The target was a GCN5 family acetyltransferase from an unclassified Marinomonas, possibly one domain of the full protein. Its site combined a helix, several strands and the loops around them, and the binder was a 119-residue nanobody.

Target sequence: MKEVKEGKAFLESKRLKLRQWQESDLVAFAKLNSDPKVMKFFPNPLGREQSDKLAERLKANISENAYGLWALELLESNTFIGFVGLNKVEVGTGIPDAPMVEIGWRLDASHWGKGYAPEAAKLALDYAFRELKLDEVYSFTSLLNEPSQRVMQKIGMQNTNQDFDHGMLEEGHRLRRHCLYRISSDDWLLTK

Starting nanobody: QVQLVESGGGLVQAGGSLRLSCAASGYIDGILNMGWYRQAPGKERELVAGIFTRSGSTYYADSVKGRFTISRDNAKNTVYLQMNSLKPEDTAVYYCAAGDGGVFFLYYWGQGTQVTVSS

Here is the predicted structure of the unmutated complex.
């Protein structure tokens, strides 16, 4: 990712663009954040105001850090379909091996099953290792979230076997137990 | 956006007490928990205490159990940390944190308040 600016294409694959957030994304983002299918593995669906504030935060993070959770656009139709990207995880959160950089994604349900998440995630990983020069990238999710675990595996991440309880969730919460996946720079650059 | 403003830090002798406050403002509807973390010089940031905003359930690091108490004023969206029987090893910058469950369990952080415990 050479340079991130508002409204410009930044990282591209054959079908996808990872870019800065823009005002026109907000309606579609709110729709996916209110969808119970999309939010199944998150504590709660989001209301419109909460979704808009999240987008504002994600936009600011990219501007400040030169990386973040980018808006994901389908090139064929210039359609916003979700987000994919990198996020700093602070020490003390109870997540093993923090501080670290995690990779994550959330796509509108009508665009699932087309390989978009792995395709976009590979762009983010390449940026993390080649441009940001990170040694490793992590991803974590509820043990119940098998679809996201399959994406982690498809992009070359391996389960660390460091399952943990997420500190934002109370004891007994169905999503509390999480798995942790990891990929090193060496593994990525030597991709088989 | 959520803003967190800490106050109440300072210098205190061993065995003394301090009360920290963290006022949350902005869009707070999605906040799942609030709490305190600390970072001593040369060490990693660590959990001190937290409270779940809906249930009121509290949790503590082992190193502070029985000495520190976290509480919340729901009307003011303010969380308090009562620190009793302070020890020199409690010296650190104390950060308020709020957990947003909307995306990847993101945290908001305050700027921190210094607590120094001297003999």
């Amino acid at each position: 990712m050479k340079e991130v600016k508002e409204g410009k294409a930044f990282l591209e694959s054959k079908r996808l663009k990872l870019r800065q957030w823009q005002e026109s994304d907000l309606v579609a983002f709110a729709k996916l954040n209110s969808d119970p299918k999309v939010m199944k593995f998150f504590p709660n669906p989001l209301g419109r105001e909460q979704s808009d504030k999240l987008a504002e935060r994600l936009k600011a993070n990219i501007s400040e850090n030169a990386y973040g959770l980018w808006a994901l656009e389908l090139l064929e139709s210039n359609t916003f379909i979700g987000f994919v990207g990198l996020n700093k995880v602070e020490v003390g959160t109870g997540i093993p091996d923090a501080p670290m950089v995690e990779i994550g994604w959330r796509l509108d349900a009508s665009h699932w099953g087309k390989g978009y998440a792995p395709e976009a995630a590979k762009l983010a990983l390449d940026y993390a290792f080649r441009e940001l020069k990170l040694d490793e990238v992590y991803s974590f999710t509820s043990l119940l979230n098998e679809p996201s675990q399959r994406v982690m595996q498809k992009i070359g991440m391996q389960n660390t076997n460091q399952d943990f309880d997420h500190g934002m969730l109370e004891e007994g919460h169905r999503l509390r137990r999480h798995c942790l996946y990891r990929i090193s720079s060496d593994d990525w650059l030597l991709t088989k | 956006q959520v803003q967190l403003v800490e106050s109440g830090g300072g210098l205190v002798q061993a065995g003394g007490s301090l009360r920290l406050s963290c006022a949350a403002s902005g869009y707070i509807d999605g906040i799942l928990n609030m709490g305190w973390y600390r970072q001593a010089p040369g060490k990693e940031r660590e959990l001190v205490a937290g409270i779940f905003t809906r249930s009121g359930s509290t949790y503590y690091a082992d190193s502070v159990k029985g000495r520190f108490t976290i509480s919340r004023d729901n009307a003011k969206n303010t969380v308090y940390l009562q620190m009793n029987s302070l020890k020199p090893e409690d010296t650190a910058v104390y950060y308020c944190a709020a957990g947003d469950g909307g995306v990847f369990f993101l945290y908001y952080w305050g700027q921190g308040t210094q607590v120094t415990v001297s003999s």

Numbering is sequential along each chain and follows no antibody scheme. All structures, and every gain, loss or tie described here, were computed rather than measured.

At the start, the nanobody's CDR3 lay against the target's strands and helix, CDR2 met the target loop from Gly167 to Glu170, and CDR1 touched both that loop and the helix. Each mutant carried one replacement and was compared with the reference, the best design up to that point.

## Mutant 1: F52M

F52M, in CDR2, reduced predicted binding. Phe52 had packed against the target's Met168, Leu169 and Glu170, whereas methionine found no lasting contact. The pose shifted, with contacts gained by the binder's Phe105 and lost in CDR1. A flexible chain probably supported this loop less well than a flat ring.

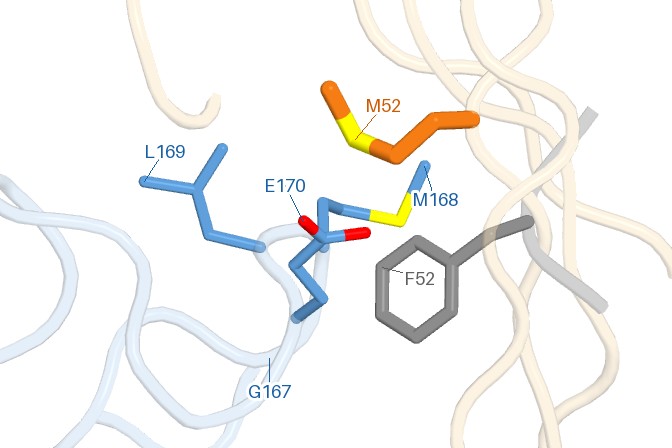
F52M beside target Gly167 to Glu170, with the old side chain gray, the new one orange and target residues blue. Throughout, dashed lines are the polar contacts of just the one model drawn; the description keeps to bonds found in a majority of the models.

## Mutant 2: F52Y

F52Y was predicted to be advantageous and became the reference. Tyrosine kept the packing on target Met168, Leu169 and Glu170 and added a hydrogen bond to the backbone of Gly167. The binder's Asn33 lost its own bond to that backbone, though it reappeared in later models. The hydroxyl likely supplied a polar anchor without sacrificing the ring.

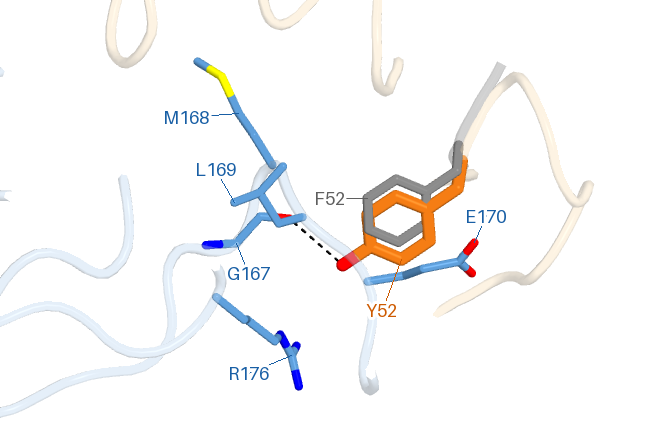
F52Y with target Gly167 to Glu170 and Arg176.

## Mutant 3: L106S

L106S, in CDR3, left predicted binding essentially unchanged and was not kept. Leucine had packed on target Arg57, while serine hydrogen-bonded to it, and the binder's Tyr37 gained a bond to the backbone of target Gly92. Arginine offers both a hydrocarbon stem and a polar tip, which may explain the even exchange.

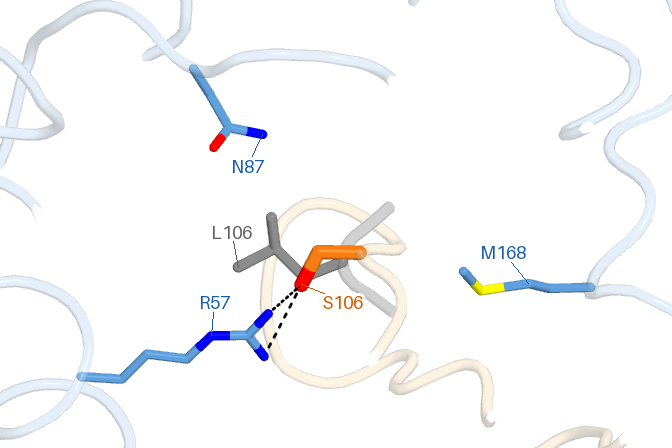
L106S with target Arg57, Asn87 and Met168.

## Mutant 4: G102S

The CDR3 mutant G102S was superior by the score and was carried forward. In the reference, glycine had only grazed target Leu46, Leu54 and Arg106. Serine packed on Leu46 and made a backbone hydrogen bond to Arg106, a bond also seen in the starting design. A small side chain plausibly filled spare room and steadied the loop.

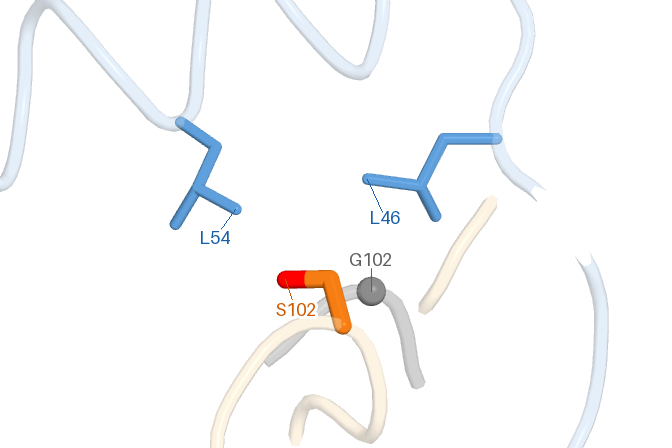
G102S with target Leu46 and Leu54.

## Mutant 5: S55M

S55M, in CDR2, was predicted to be damaging. Serine had hydrogen-bonded to target Glu170, and methionine merely packed against it. Extra packing between the binder's Tyr52 and target Gly167 did not compensate, suggesting that the carboxylate was better served by a hydrogen-bond donor.

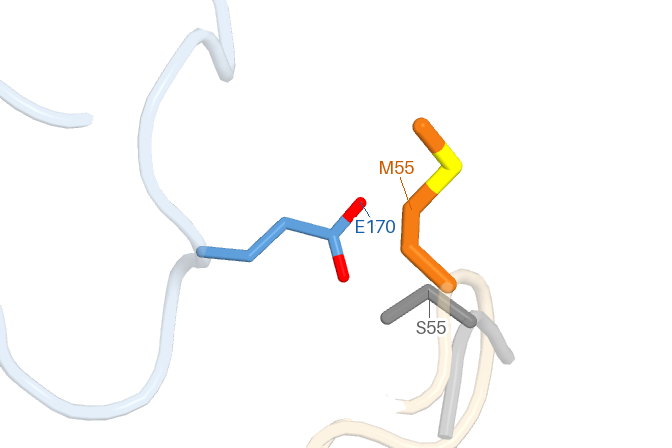
S55M with target Glu170.

## Mutant 6: Y27W

The CDR1 replacement Y27W was predicted to be tolerated, and the reference stayed as it was. Tyrosine had rested on Glu49, Gln50 and Lys53 of the target helix, while tryptophan touched only the last two. This polar surface apparently accepted either ring, with no reward for extra bulk.

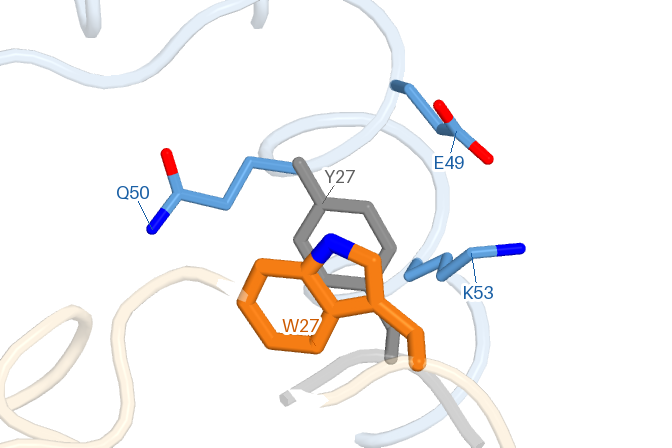
Y27W with target Glu49, Gln50 and Lys53.

## Mutant 7: F104L

Predicted binding improved with F104L, in CDR3, which joined F52Y and G102S in the reference. Phenylalanine had touched target Phe42, Leu69, Phe83, Glu102, Gly104 and Trp105. Leucine retained only Leu69, Glu102 and Gly104, while the binder's framework Arg45 gained packing on target Gly92. The lost contacts did not explain the improvement, but a smaller hydrophobic group may have let the nanobody settle more comfortably.

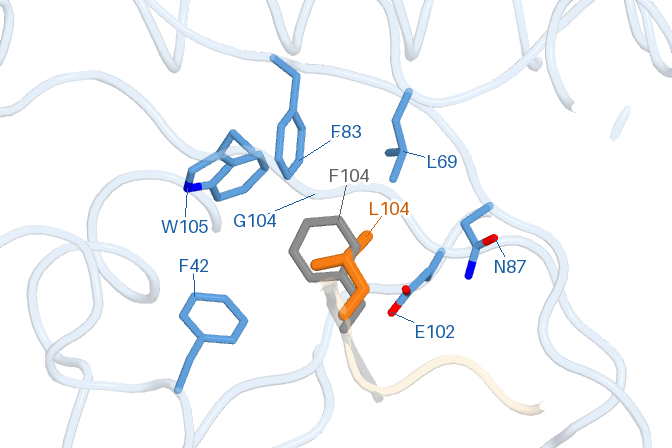
F104L with target Phe42, Leu69, Phe83, Glu102, Gly104 and Trp105.

## Mutant 8: Y108S

Y108S, in CDR3, was inferior by the score. Tyrosine had both packed on target Arg57 and hydrogen-bonded to it, whereas serine hardly reached it. Both residues carry a hydroxyl, so the ring's reach and surface were probably what mattered.

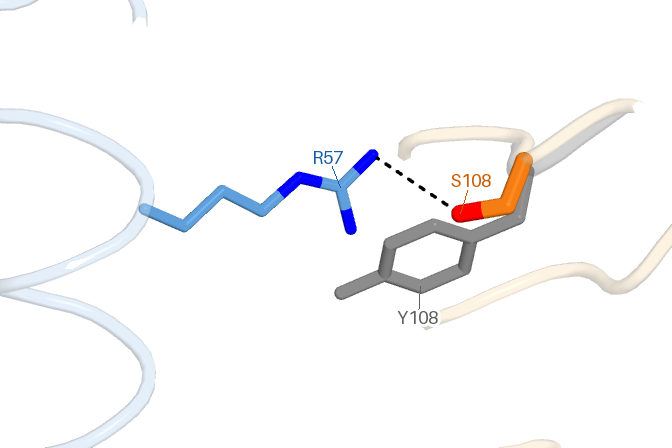
Y108S with target Arg57.

## Mutant 9: Y52H

With Y52H, predicted binding was reduced. In the current reference, Tyr52 hydrogen-bonded to the backbones of both Gly167 and Leu169 in the target. Histidine kept the Gly167 bond and the packing on Leu169 and Glu170, but lost the Leu169 bond and the contact with Met168. The smaller ring seemed unable to span the loop as fully.

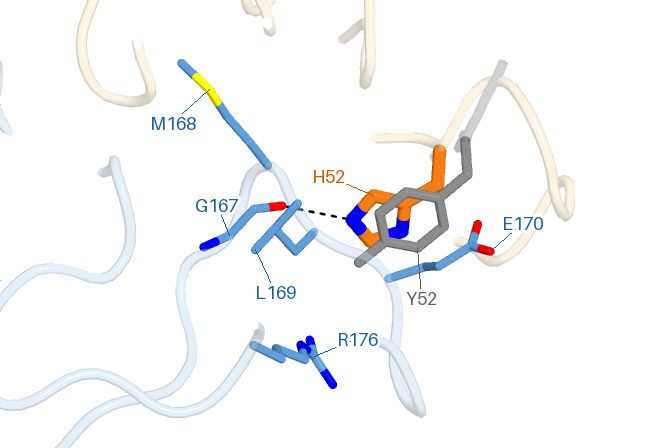
Y52H with target Gly167 to Glu170 and Arg176.

## Mutant 10: L104R

L104R was predicted to be severely damaging. Arginine formed a salt bridge with target Glu102 and a hydrogen bond to the backbone of Phe140, but gave up leucine's packing on Leu69. The binder's Arg45 also lost contact with target Val91 and Gly92. Placing a long, charged group in a largely hydrophobic pocket likely cost more than the new bonds returned.

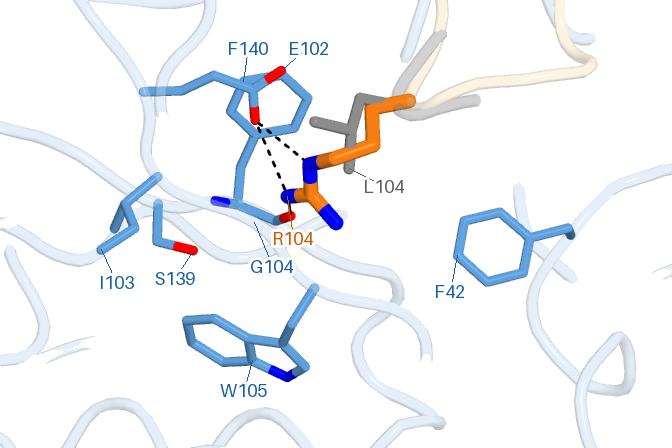
L104R with target Phe42, Glu102, Gly104, Trp105 and Phe140.

## Mutant 11: G101T

G101T, in CDR3, sharply reduced predicted binding. Glycine had only brushed target Phe42, Pro43 and Met168, while threonine hydrogen-bonded to Gln50. Some contacts were gained elsewhere, but the binder's Asn33, Arg45 and Val103 lost their links to target Gly167, Gly92 and Phe83, respectively. These scattered changes suggested that the branched side chain disturbed the seating of the loop.

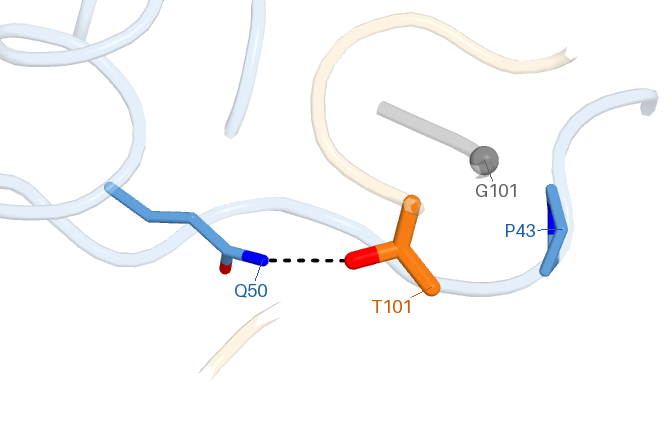
G101T with target Pro43 and Gln50.

## Mutant 12: Y52L

By the score, Y52L was far inferior. Leucine packed on target Met168 and Glu170 but lost the Leu169 contact and both of tyrosine's hydrogen bonds. The binder's Asn33, Arg45 and Leu104 also lost contacts. Together with the other replacements at position 52, this suggested that the target loop favored a large ring with a polar tip.

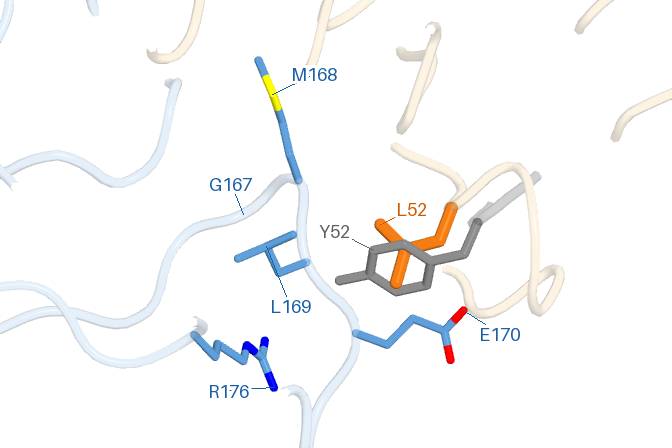
Y52L with target Gly167 to Glu170 and Arg176.

## Mutant 13: G99M

Predicted binding fell steeply with G99M, in CDR3. Methionine packed on target Met168, which glycine had scarcely touched, and the binder's Leu104 gained contact with target Pro43. However, the neighboring Asp100 lost its salt bridge to target Arg57, and the binder's Arg45 and Val103 lost packing. The added bulk probably displaced CDR3.

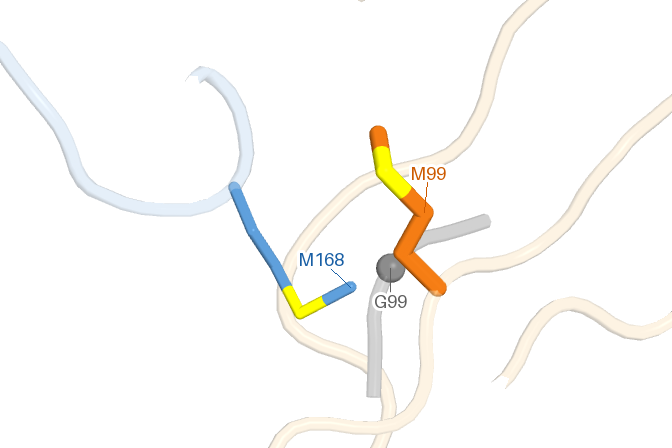
G99M with target Met168.

## Mutant 14: V103P

The CDR3 replacement V103P was predicted to be highly damaging. Valine had packed on target Leu54 and Phe83. Proline kept Leu54 and gained packing and a backbone hydrogen bond with Arg106, but lost Phe83, while the binder's Arg45 left target Gly92. Weaker hydrophobic packing and proline's constrained backbone may both have contributed.

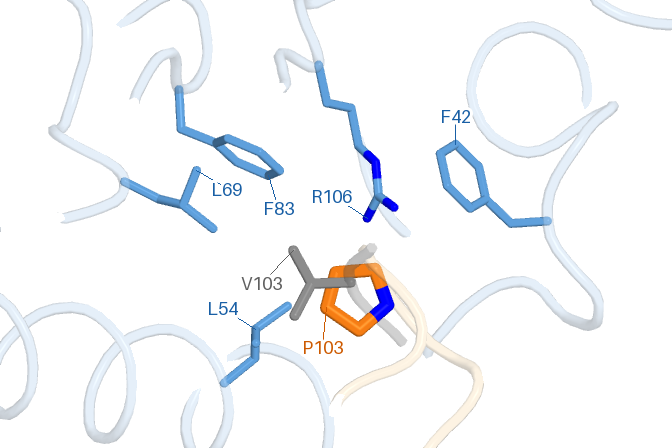
V103P with target Phe42, Leu54, Leu69, Phe83 and Arg106.

## Mutant 15: R54A

R54A, in CDR2, was inferior by the score. Neither arginine nor alanine made a persistent target contact, although the binder's Arg45 lost its packing on target Gly92. Local contacts did not account for this result.

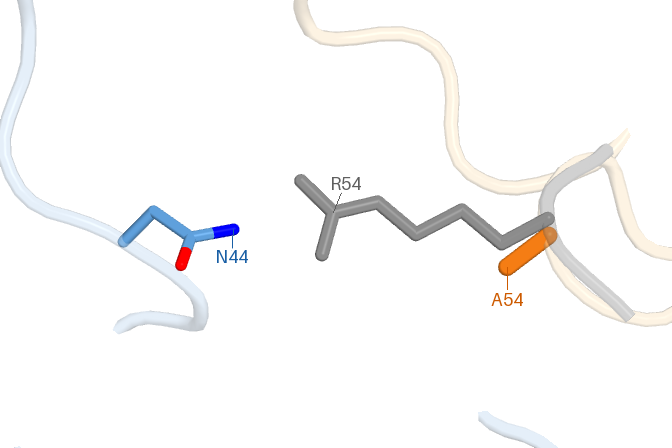
R54A with target Asn44.

The best design overall was mutant 7, carrying F52Y, G102S and F104L. It was far superior to the start by the score, and its interface was predicted with confidence.

Final nanobody: QVQLVESGGGLVQAGGSLRLSCAASGYIDGILNMGWYRQAPGKERELVAGIYTRSGSTYYADSVKGRFTISRDNAKNTVYLQMNSLKPEDTAVYYCAAGDGSVLFLYYWGQGTQVTVSS

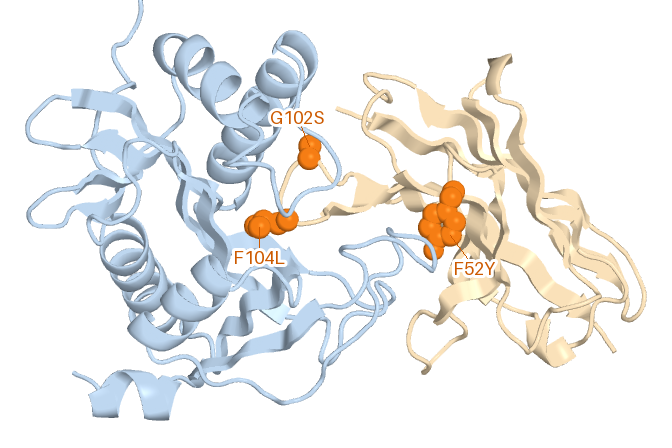
The final complex, with the target pale blue, the binder pale orange and side chains that differ from the start as orange spheres.

Against the target loop from Gly167 to Glu170, the predictions favored tyrosine at binder position 52, for packing and backbone hydrogen bonds, and a small donor such as serine at 55. In CDR3 they favored serine at 102 beside target Leu46, valine at 103 against Leu54 and Phe83, and a compact hydrophobic leucine at 104 against Leu69. Target Arg57 was served by the binder's Tyr108 and the salt bridge from Asp100, while positions 27 and 106 allowed some variation. The binder's Phe105 also packed broadly, but was never varied.

The predictions disfavored adding bulk at the binder's Gly99 or Gly101, proline at 103, a positive charge at 104, removing the ring at 52 or 108, and trimming the binder's Arg54. A new local bond or contact was often predicted to be a poor trade when contacts elsewhere were lost.